# Mutating a minibinder against ribonuclease VapC

Target, ribonuclease VapC: MKYLLDTSWAIHYLRGEERVVKKLLSLREEGLATSIITLAELYEGVFRSINPVLAEEALKDFLMGISILGIDEEVCKIFGRERARLRKLGKPIGDLDLLIASTCLRYDLTLLSDNIKEFERVENLKIFKGA

Starting minibinder: MKKKIDLSKIKTAEEMIEAMKEMAEELKESFSVYFVEVDGEKYKIDDQGNVWKGGKQVLSNKDASEYDKLPEEVRKAYEEFLELLVEHYNQ

The two are predicted to dock like this:
């Protein structure tokens, strides 16, 4: 398990964006995870779709073979430490994004996201920089 | 300012694809899909106008030329999905 995708990449996949679909298919053998936070955000997307039953089916198909990582005490500790640091620097990041980043740090995973500039504020976070 | 889409002016595969792409620009964290099964094979139509058969893209939203090669049932589903998307978008 080497990569964690965030909500931005999950939505792009579910919407069929070719760059993301092809990249995730190529990385599948190296191990893909996502955060329970991303799953929560994706269910908002499901219930905003024109047909939530079909959208949930697509979501479940996408999640097959992807590990869903929860928030344990270590994720909480990383989150609290980093949030305090970023607030002192005047560079806060959204709480849901910081939980996703903290999950990456907890499991030593490389983040797949389109929101690179925001996530670059997080200390020690590995971010995929593919073209 | 969201402009409404007039379904009666959409005639060609190229126009259907462009309408889906325009509506998709208003989507942020939502996604809509449509499924159809033909001879035991499941097709997925995404809200950006691509069609997938399993993990293989059988219609790209960048090239309408493959639309007429899709099974008739898939093309019918594509038009149904477009109608649903337009109705939802125009509300």
């Amino acid at each position: 398990m080497k990569y964690l995708l965030d909500t931005s990449w999950a939505i792009h996949y579910l919407r069929g964006e070719e760059r993301v679909v092809k990249k995730l298919l190529s990385l599948r053998e190296e191990g893909l995870a996502t955060s329970i936070i991303t799953l929560a955000e994706l269910y908002e997307g499901v219930f905003r779709s024109i047909n939530p039953v079909l959208a949930e089916e697509a979501l479940k198909d996408f999640l097959m073979g992807i590990s869903i990582l929860g928030i344990d005490e270590e994720v909480c500790k990383i989150f609290g430490r980093e949030r305090a640091r970023l607030r002192k620097l005047g560079k806060p990041i959204g709480d849901l994004d910081l939980l996703i980043a903290s999950t990456c740090l907890r499991y030593d995973l490389t983040l797949l996201s389109d929101n690179i500039k925001e996530f670059e504020r997080v200390e020690n976070l590995k971010i995929f920089k593919g073209a | 300012m969201k402009k409404k889409i007039d379904l009666s002016k959409i005639k060609t595969a190229e126009e259907m694809i462009e309408a889906m792409k325009e509506m998709a620009e208003e989507l942020k964290e939502s996604f809509s899909v449509y499924f159809v099964e033909v001879d035991g094979e499941k097709y997925k139509i995404d809200d950006q106008g691509n069609v997938w058969k399993g993990g293989k893209q059988v219609l790209s939203n960048k090239d309408a030329s493959e639309y007429d090669k899709l099974p008739e049932e898939v093309r019918k589903a594509y038009e149904e999905f477009l109608e649903l998307l337009v109705e939802h978008y125009n509300q």

All structures and outcomes here come from predictions of the interface, and no affinity was measured.

## Round 1: A24L+L27S+S30A

A24L+L27S+S30A was predicted to impair binding severely relative to the reference, the best design so far and initially the starting binder. Binder A24, in helix 1, and L27, in the following loop, had hydrogen-bonded through their backbones to target R15, while S30 had bonded to the backbone of target G45. The variant could not be placed reliably, leaving the cause unresolved.

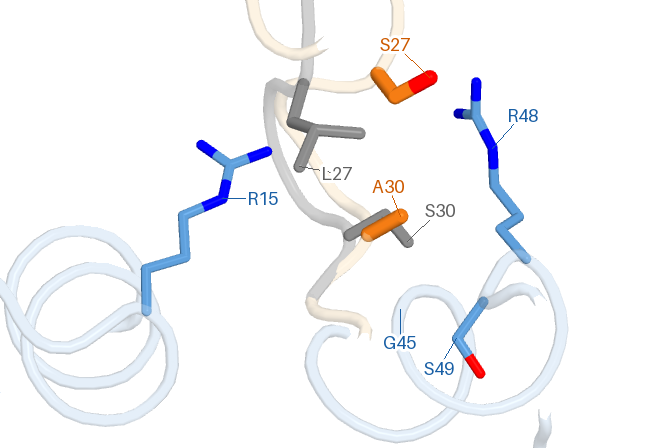
S30A and L27S near target R15, G45 and R48, with old side chains gray, new ones orange and target residues blue. Here and below, any dashes link polar atoms that lie close in one sampled model; the text follows the consensus of the predictions, so the two can differ.

## Round 2: L27Y+F31E+F35L

Predicted binding diminished sharply with L27Y+F31E+F35L. Binder loop residue F31 had nestled among target I11, L14, R15, G45, V46 and A55, and F35 on strand 1 had covered target L54, E57 and A58. No dependable complex emerged. Burying glutamate in the largely nonpolar F31 site was plausibly costly, although the other mutations may have contributed.

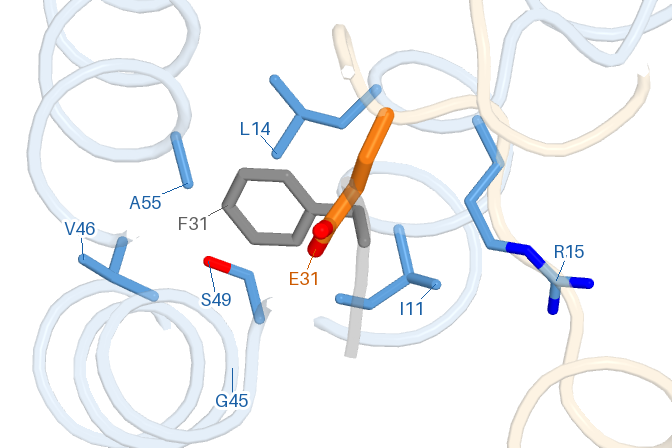
F31E, overlaid on the reference pose, among target I11, L14, R15 and V46.

## Round 3: F35N+D46K+N50D

F35N+D46K+N50D was also predicted to impair binding greatly. The binder lost its ring at 35, and on strand 2 lysine replaced an aspartate lying against target R15, inviting repulsion. On strand 3, aspartate could not donate the hydrogen bond that N50 had probably supplied to the backbone of target G16. The binding geometry was uncertain, so these explanations remained tentative.

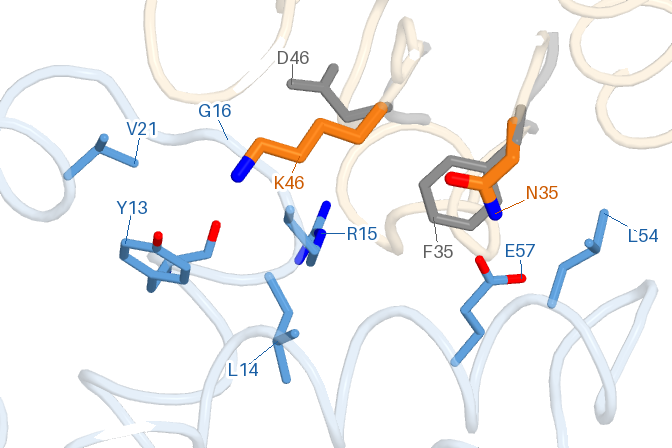
F35N and D46K, overlaid on the reference pose, near target R15, L54 and E57.

## Round 4: Q48M+F81N

The pair Q48M+F81N was predicted to diminish binding substantially. Binder loop residue Q48 had hydrogen-bonded to the backbone of target R15, and F81 in helix 3 had rested against target I50. Losing the amide, the nonpolar ring or both might explain why the variant found no clear binding position.

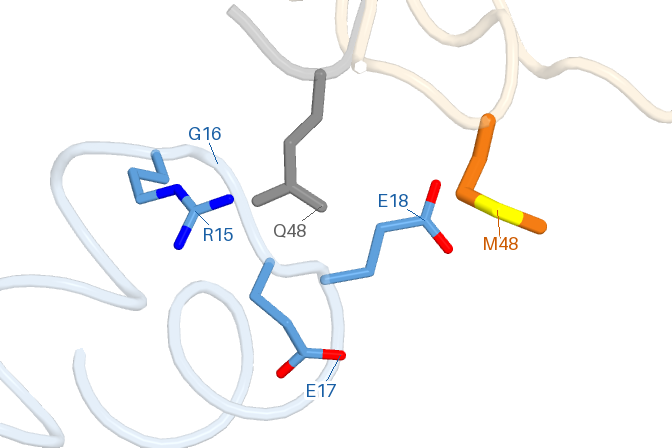
Q48M, overlaid on the reference pose, beside target R15 and G16.

## Round 5: F31A+W52T

A large predicted loss of binding followed F31A+W52T. Both mutations removed aromatic bulk from the binder: F31 had filled the site around target I11 and V46, and W52 on strand 3 had covered target G16 and V21. Smaller side chains probably left these surfaces poorly matched, though the complex was too uncertain to inspect.

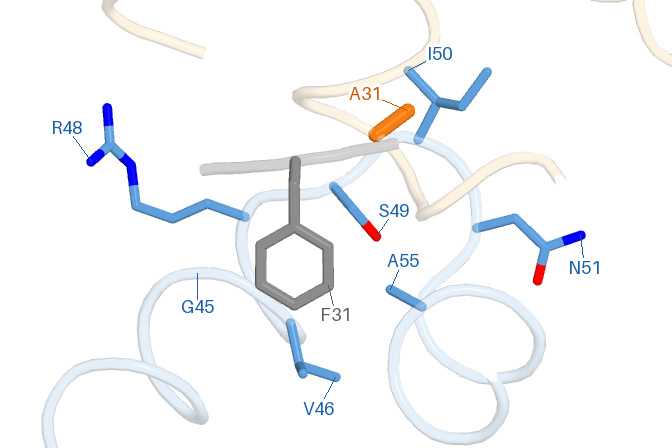
F31A, overlaid on the reference pose, near target G45, V46 and A55.

## Round 6: S30Y+F31L+H88I

S30Y+F31L+H88I was predicted to impair binding markedly. In the binder, tyrosine added bulk where S30 had met target G45, leucine replaced the F31 ring, and isoleucine replaced a helix 3 histidine touching target I50. No trustworthy arrangement resulted, so whether leucine alone could serve at 31 stayed open.

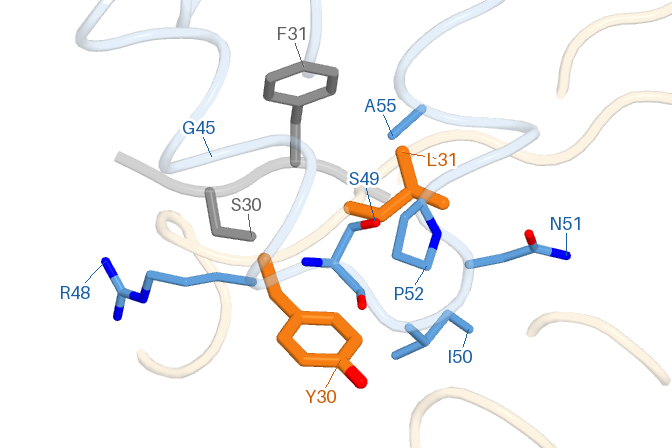
F31L and S30Y, overlaid on the reference pose, near target G45, R48 and A55.

## Round 7: S30P+K42Y

With S30P+K42Y, predicted binding again diminished steeply. Proline removed the binder hydroxyl near target G45 and restricted the loop backbone, while tyrosine could not keep the salt bridge from K42, on strand 2, to target E57. Either might account for the poorly defined complex.

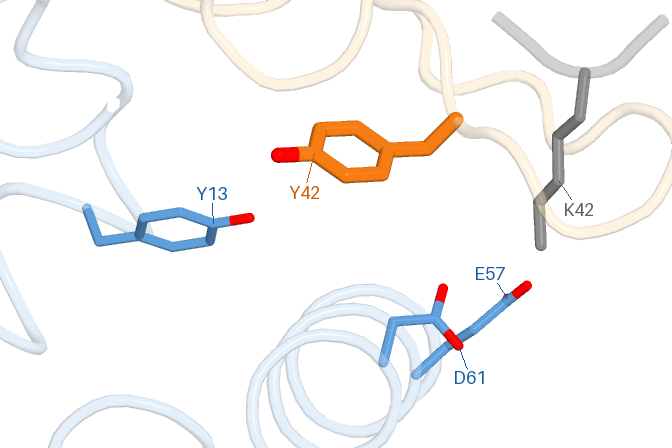
K42Y, overlaid on the reference pose, near target E57 and D61.

## Round 8: F35L+Q57N+F81W

F35L+Q57N+F81W was predicted to diminish binding heavily. It shrank binder F35 over target L54 and A58, shortened the strand 4 glutamine bonded to target E18, and enlarged the ring beside target I50. These conservative changes may together have spoiled the fit, but no reliable placement showed how. The starting design remained the reference.

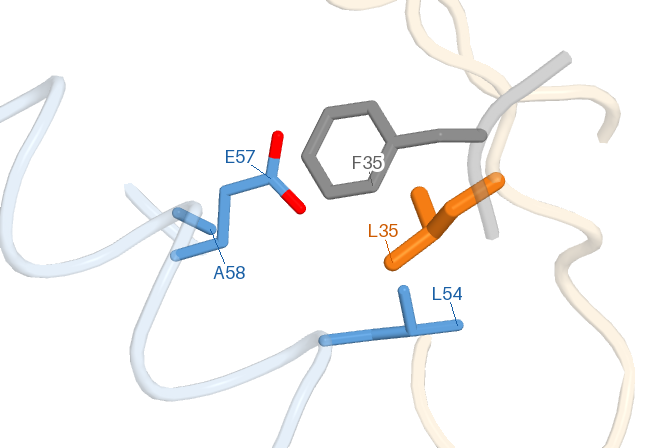
F35L, overlaid on the reference pose, against target L54, E57 and A58.

## Round 9: G55E

The single mutation G55E was predicted to improve binding. The binder's loop glycine had only grazed target L25. Glutamate laid its methylene groups against L25 and formed a salt bridge with target R28, a good match for neighboring nonpolar and basic residues. Binder E29 also gained a salt bridge to target R48. The variant became the reference.

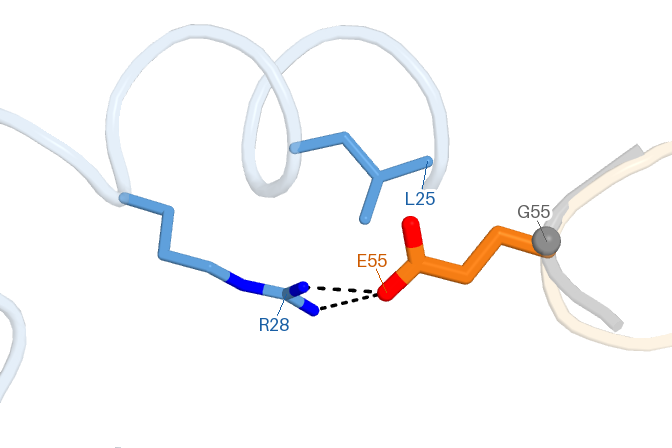
G55E beside target L25 and R28.

## Round 10: K42R+D46M+Q57L

K42R+D46M+Q57L was predicted to boost binding further, and all three mutations were carried forward. Binder R42 preserved the lysine's salt bridges to target E57 and D61. M46 lay across target G16 as well as R15, L57 made fuller contact with target E18, and binder W52 gained a hydrogen bond to the G16 backbone. Closer packing may have outweighed the lost salt bridge between binder K62 and target E18, though no mutation could be credited individually.

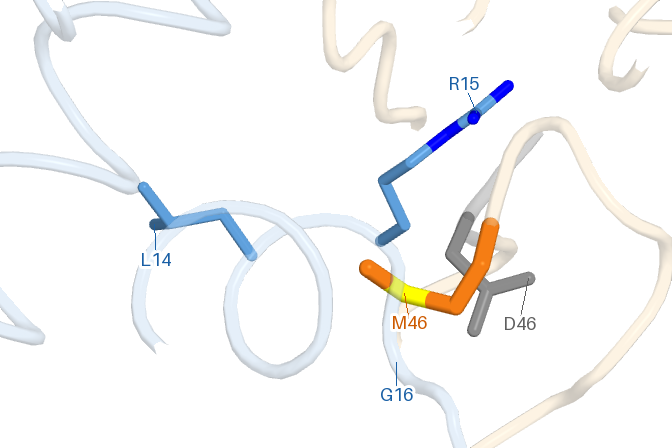
D46M next to target L14, R15 and G16.

## Round 11: K28G

K28G left predicted binding essentially unchanged and was not retained. The binder's loop lysine had only brushed target I11 and R15, whereas glycine made a backbone hydrogen bond to R15. Binder E29 gained contact with target I11 but also approached the like-charged target E41, which may have offset any benefit.

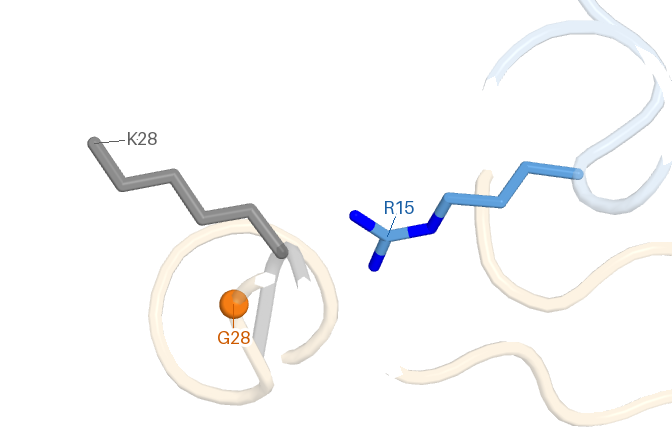
K28G near target R15.

## Round 12: E29N+S30A+S32D

Predicted binding held about level with E29N+S30A+S32D, so the reference stood. In the binder loop, N29 settled against target I11, A30 still touched target R48 but lost the backbone bond to R15, and D32 bonded to the backbones of target I50 and N51. Binder F31 lost contact with target L42, and F81 with I50. Gains and losses apparently balanced, and serine proved dispensable at 30 and 32 in this setting.

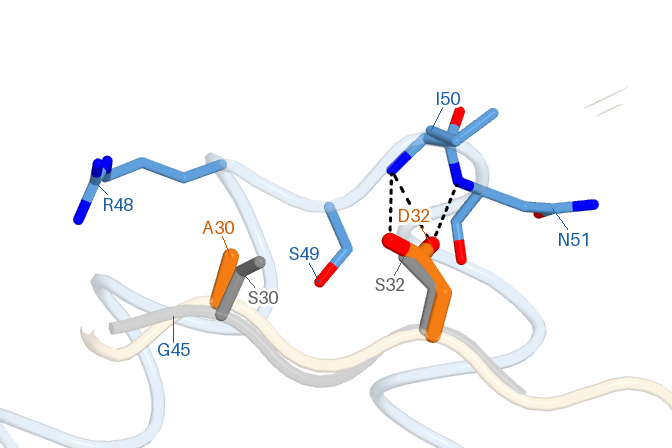
S30A and S32D near target R48, I50 and N51.

## Round 13: R42H+Q48E+L57Y

R42H+Q48E+L57Y was predicted to impair binding severely. Binder H42, shorter and mostly uncharged, lost the salt bridges to target E57 and D61. E48 formed a salt bridge with target R15, but binder D47 lost its own. Likewise, Y57 bonded to the backbone of target G16 while binder W52 lost its hold there. The new contacts thus seemed largely to replace existing ones, leaving the loss at 42 uncompensated.

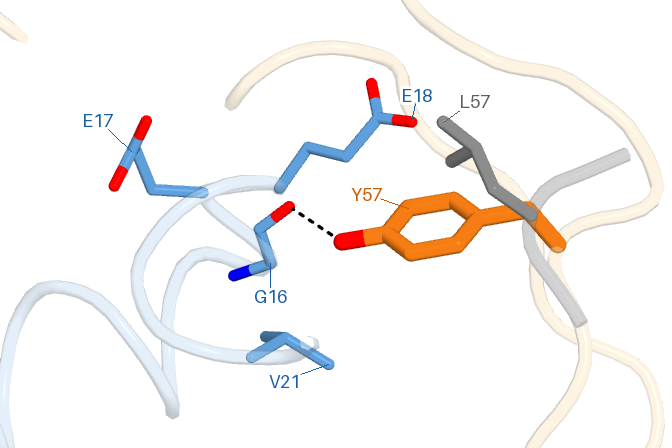
L57Y beside target G16, E18 and V21.

## Round 14: A24L+S32D

A24L+S32D was predicted to diminish binding sharply. Binder L24 and D32 kept the hydrogen bonds to target R15 and I50, respectively. However, binder S30, F31 and V33 lost contact with target R48, L42 and L54, and binder E29 approached acidic target E41 and E44. Since S32D had been tolerated in round 12, albeit alongside E29N, suspicion fell on A24L, also present in round 1. Its bulk may have displaced the loop.

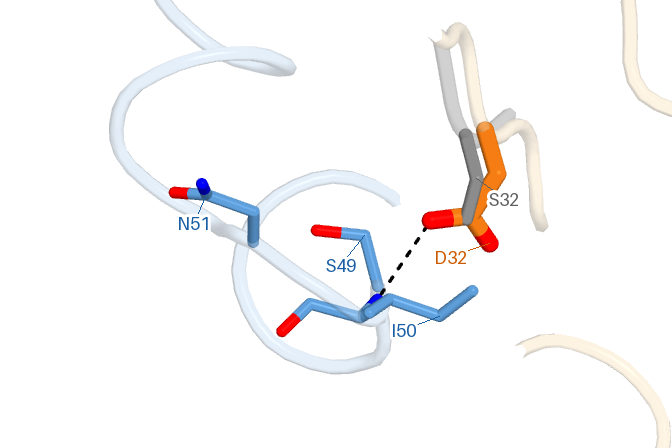
S32D beside target S49, I50 and N51.

## Round 15: L27A+L84A

The double mutation L27A+L84A was predicted to improve binding and gave a new reference. Binder position 27, in the loop, and position 84, in helix 3, only skimmed target R15 and I50, respectively, both before and after. The contacts did not explain the gain.

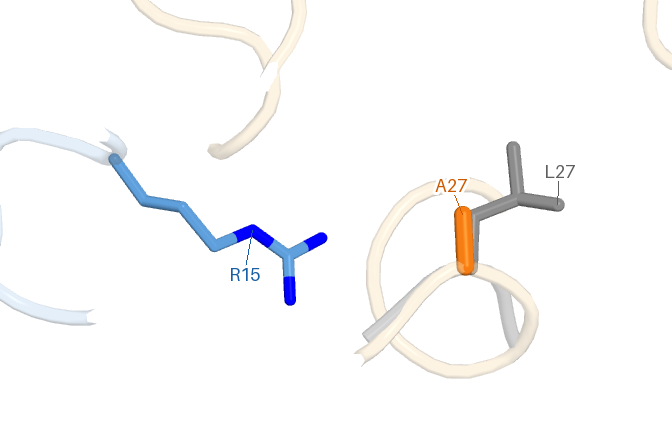
L27A near target R15.

## Round 16: E26H+K28G+E29N

E26H+K28G+E29N was predicted to boost binding, and the set was kept. Binder position 26, in helix 1, made no lasting target contact with either residue, and G28 stayed peripheral. N29 rested against target I11, and binder F31 and S32 gained contact with target R15 and I50, while S30 lost contacts with target R15 and G45. Removing a negative charge near target E41 and E44 may have helped. Because K28G and E29N had each appeared in neutral variants, the benefit probably depended on the combination or its background.

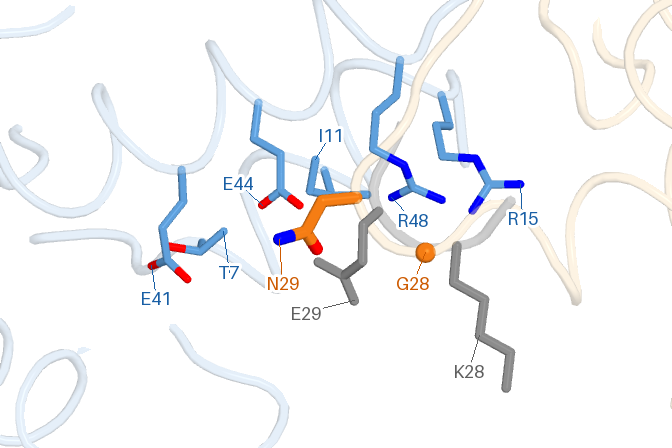
E29N and K28G near target I11, R15, E41 and E44.

## Round 17: E25D+G28N+F35R

Predicted binding diminished greatly with E25D+G28N+F35R. Binder positions 25 and 28 remained marginal to the interface. R35 formed a salt bridge with target E57 but gave up the ring's contacts with L54 and A58. Binder Y34 also left target L54, and R42 lost its bridges to target E57 and D61. The added arginine apparently competed with R42 while uncovering nonpolar surface.

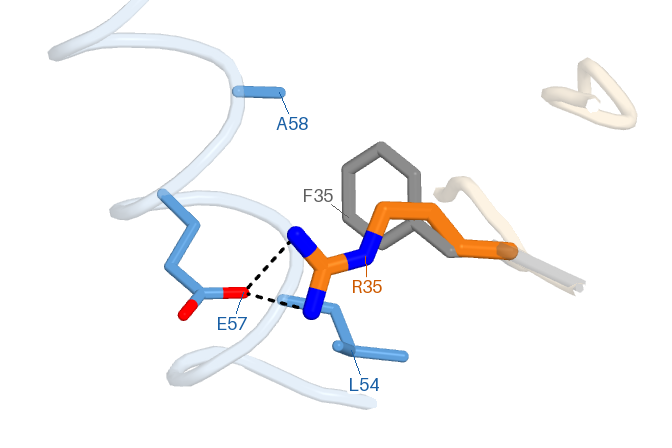
F35R against target L54, E57 and A58.

## Round 18: G28W+F31A+Q48R

G28W+F31A+Q48R was predicted to impair binding strongly. Binder A31 reached only target L14 and R15, abandoning I11, L42, G45, V46, A55 and L59. Binder R48 put a positive charge beside target R15. A backbone hydrogen bond from binder W28 to target R48 evidently could not compensate for the likely costs of an emptied pocket and repulsion.

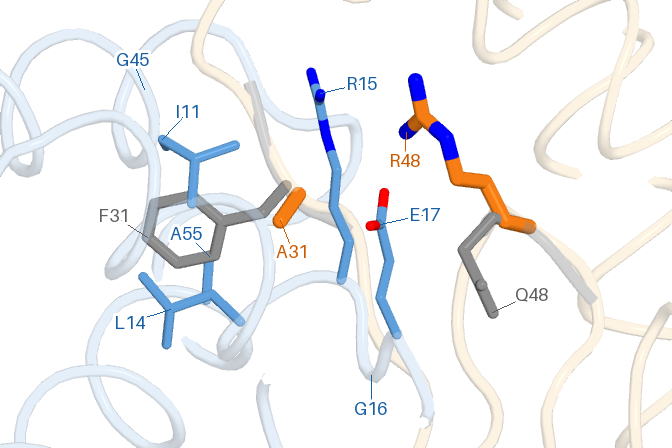
F31A and Q48R near target I11, L14 and R15.

## Final design

The round 16 variant was the best overall and was predicted to bind far better than the start, with a confidently modelled interface. It carried E26H+L27A+K28G+E29N+K42R+D46M+G55E+Q57L+L84A.

Final sequence: MKKKIDLSKIKTAEEMIEAMKEMAEHAGNSFSVYFVEVDGERYKIMDQGNVWKGEKLVLSNKDASEYDKLPEEVRKAYEEFLEALVEHYNQ

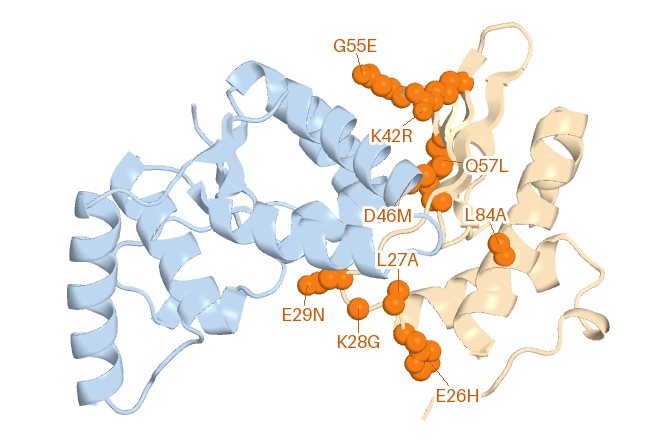
The final complex, with the target pale blue, the binder pale orange and side chains differing from the start as orange spheres.

## What the target wants from a binder

The predictions favored phenylalanine at binder position 31, filling the pocket lined by target I11, L14, L42, V46 and L59, and at 35, covering target L54 and A58. Every variant replacing either fared much worse, although always alongside other mutations. Binder W52 covered target G16 and V21, while F81, L85 and H88 surrounded target I50.

Around these anchors, the models favored complementary charges: arginine or lysine at binder 42 for target E57 and D61, aspartate at 47 for target R15, and glutamate at 55 for target R28, the only gain traced to a single mutation. Methionine at binder 46 and leucine at 57 suited the surface from target R15 to E18, and the best design had small or neutral residues at binder 27 to 29.

The predictions argued, more tentatively, against bulk at binder 24, replacing binder Q48, positive charge beside target R15, negative charge near target E41 and E44, and new polar contacts that merely displace existing ones.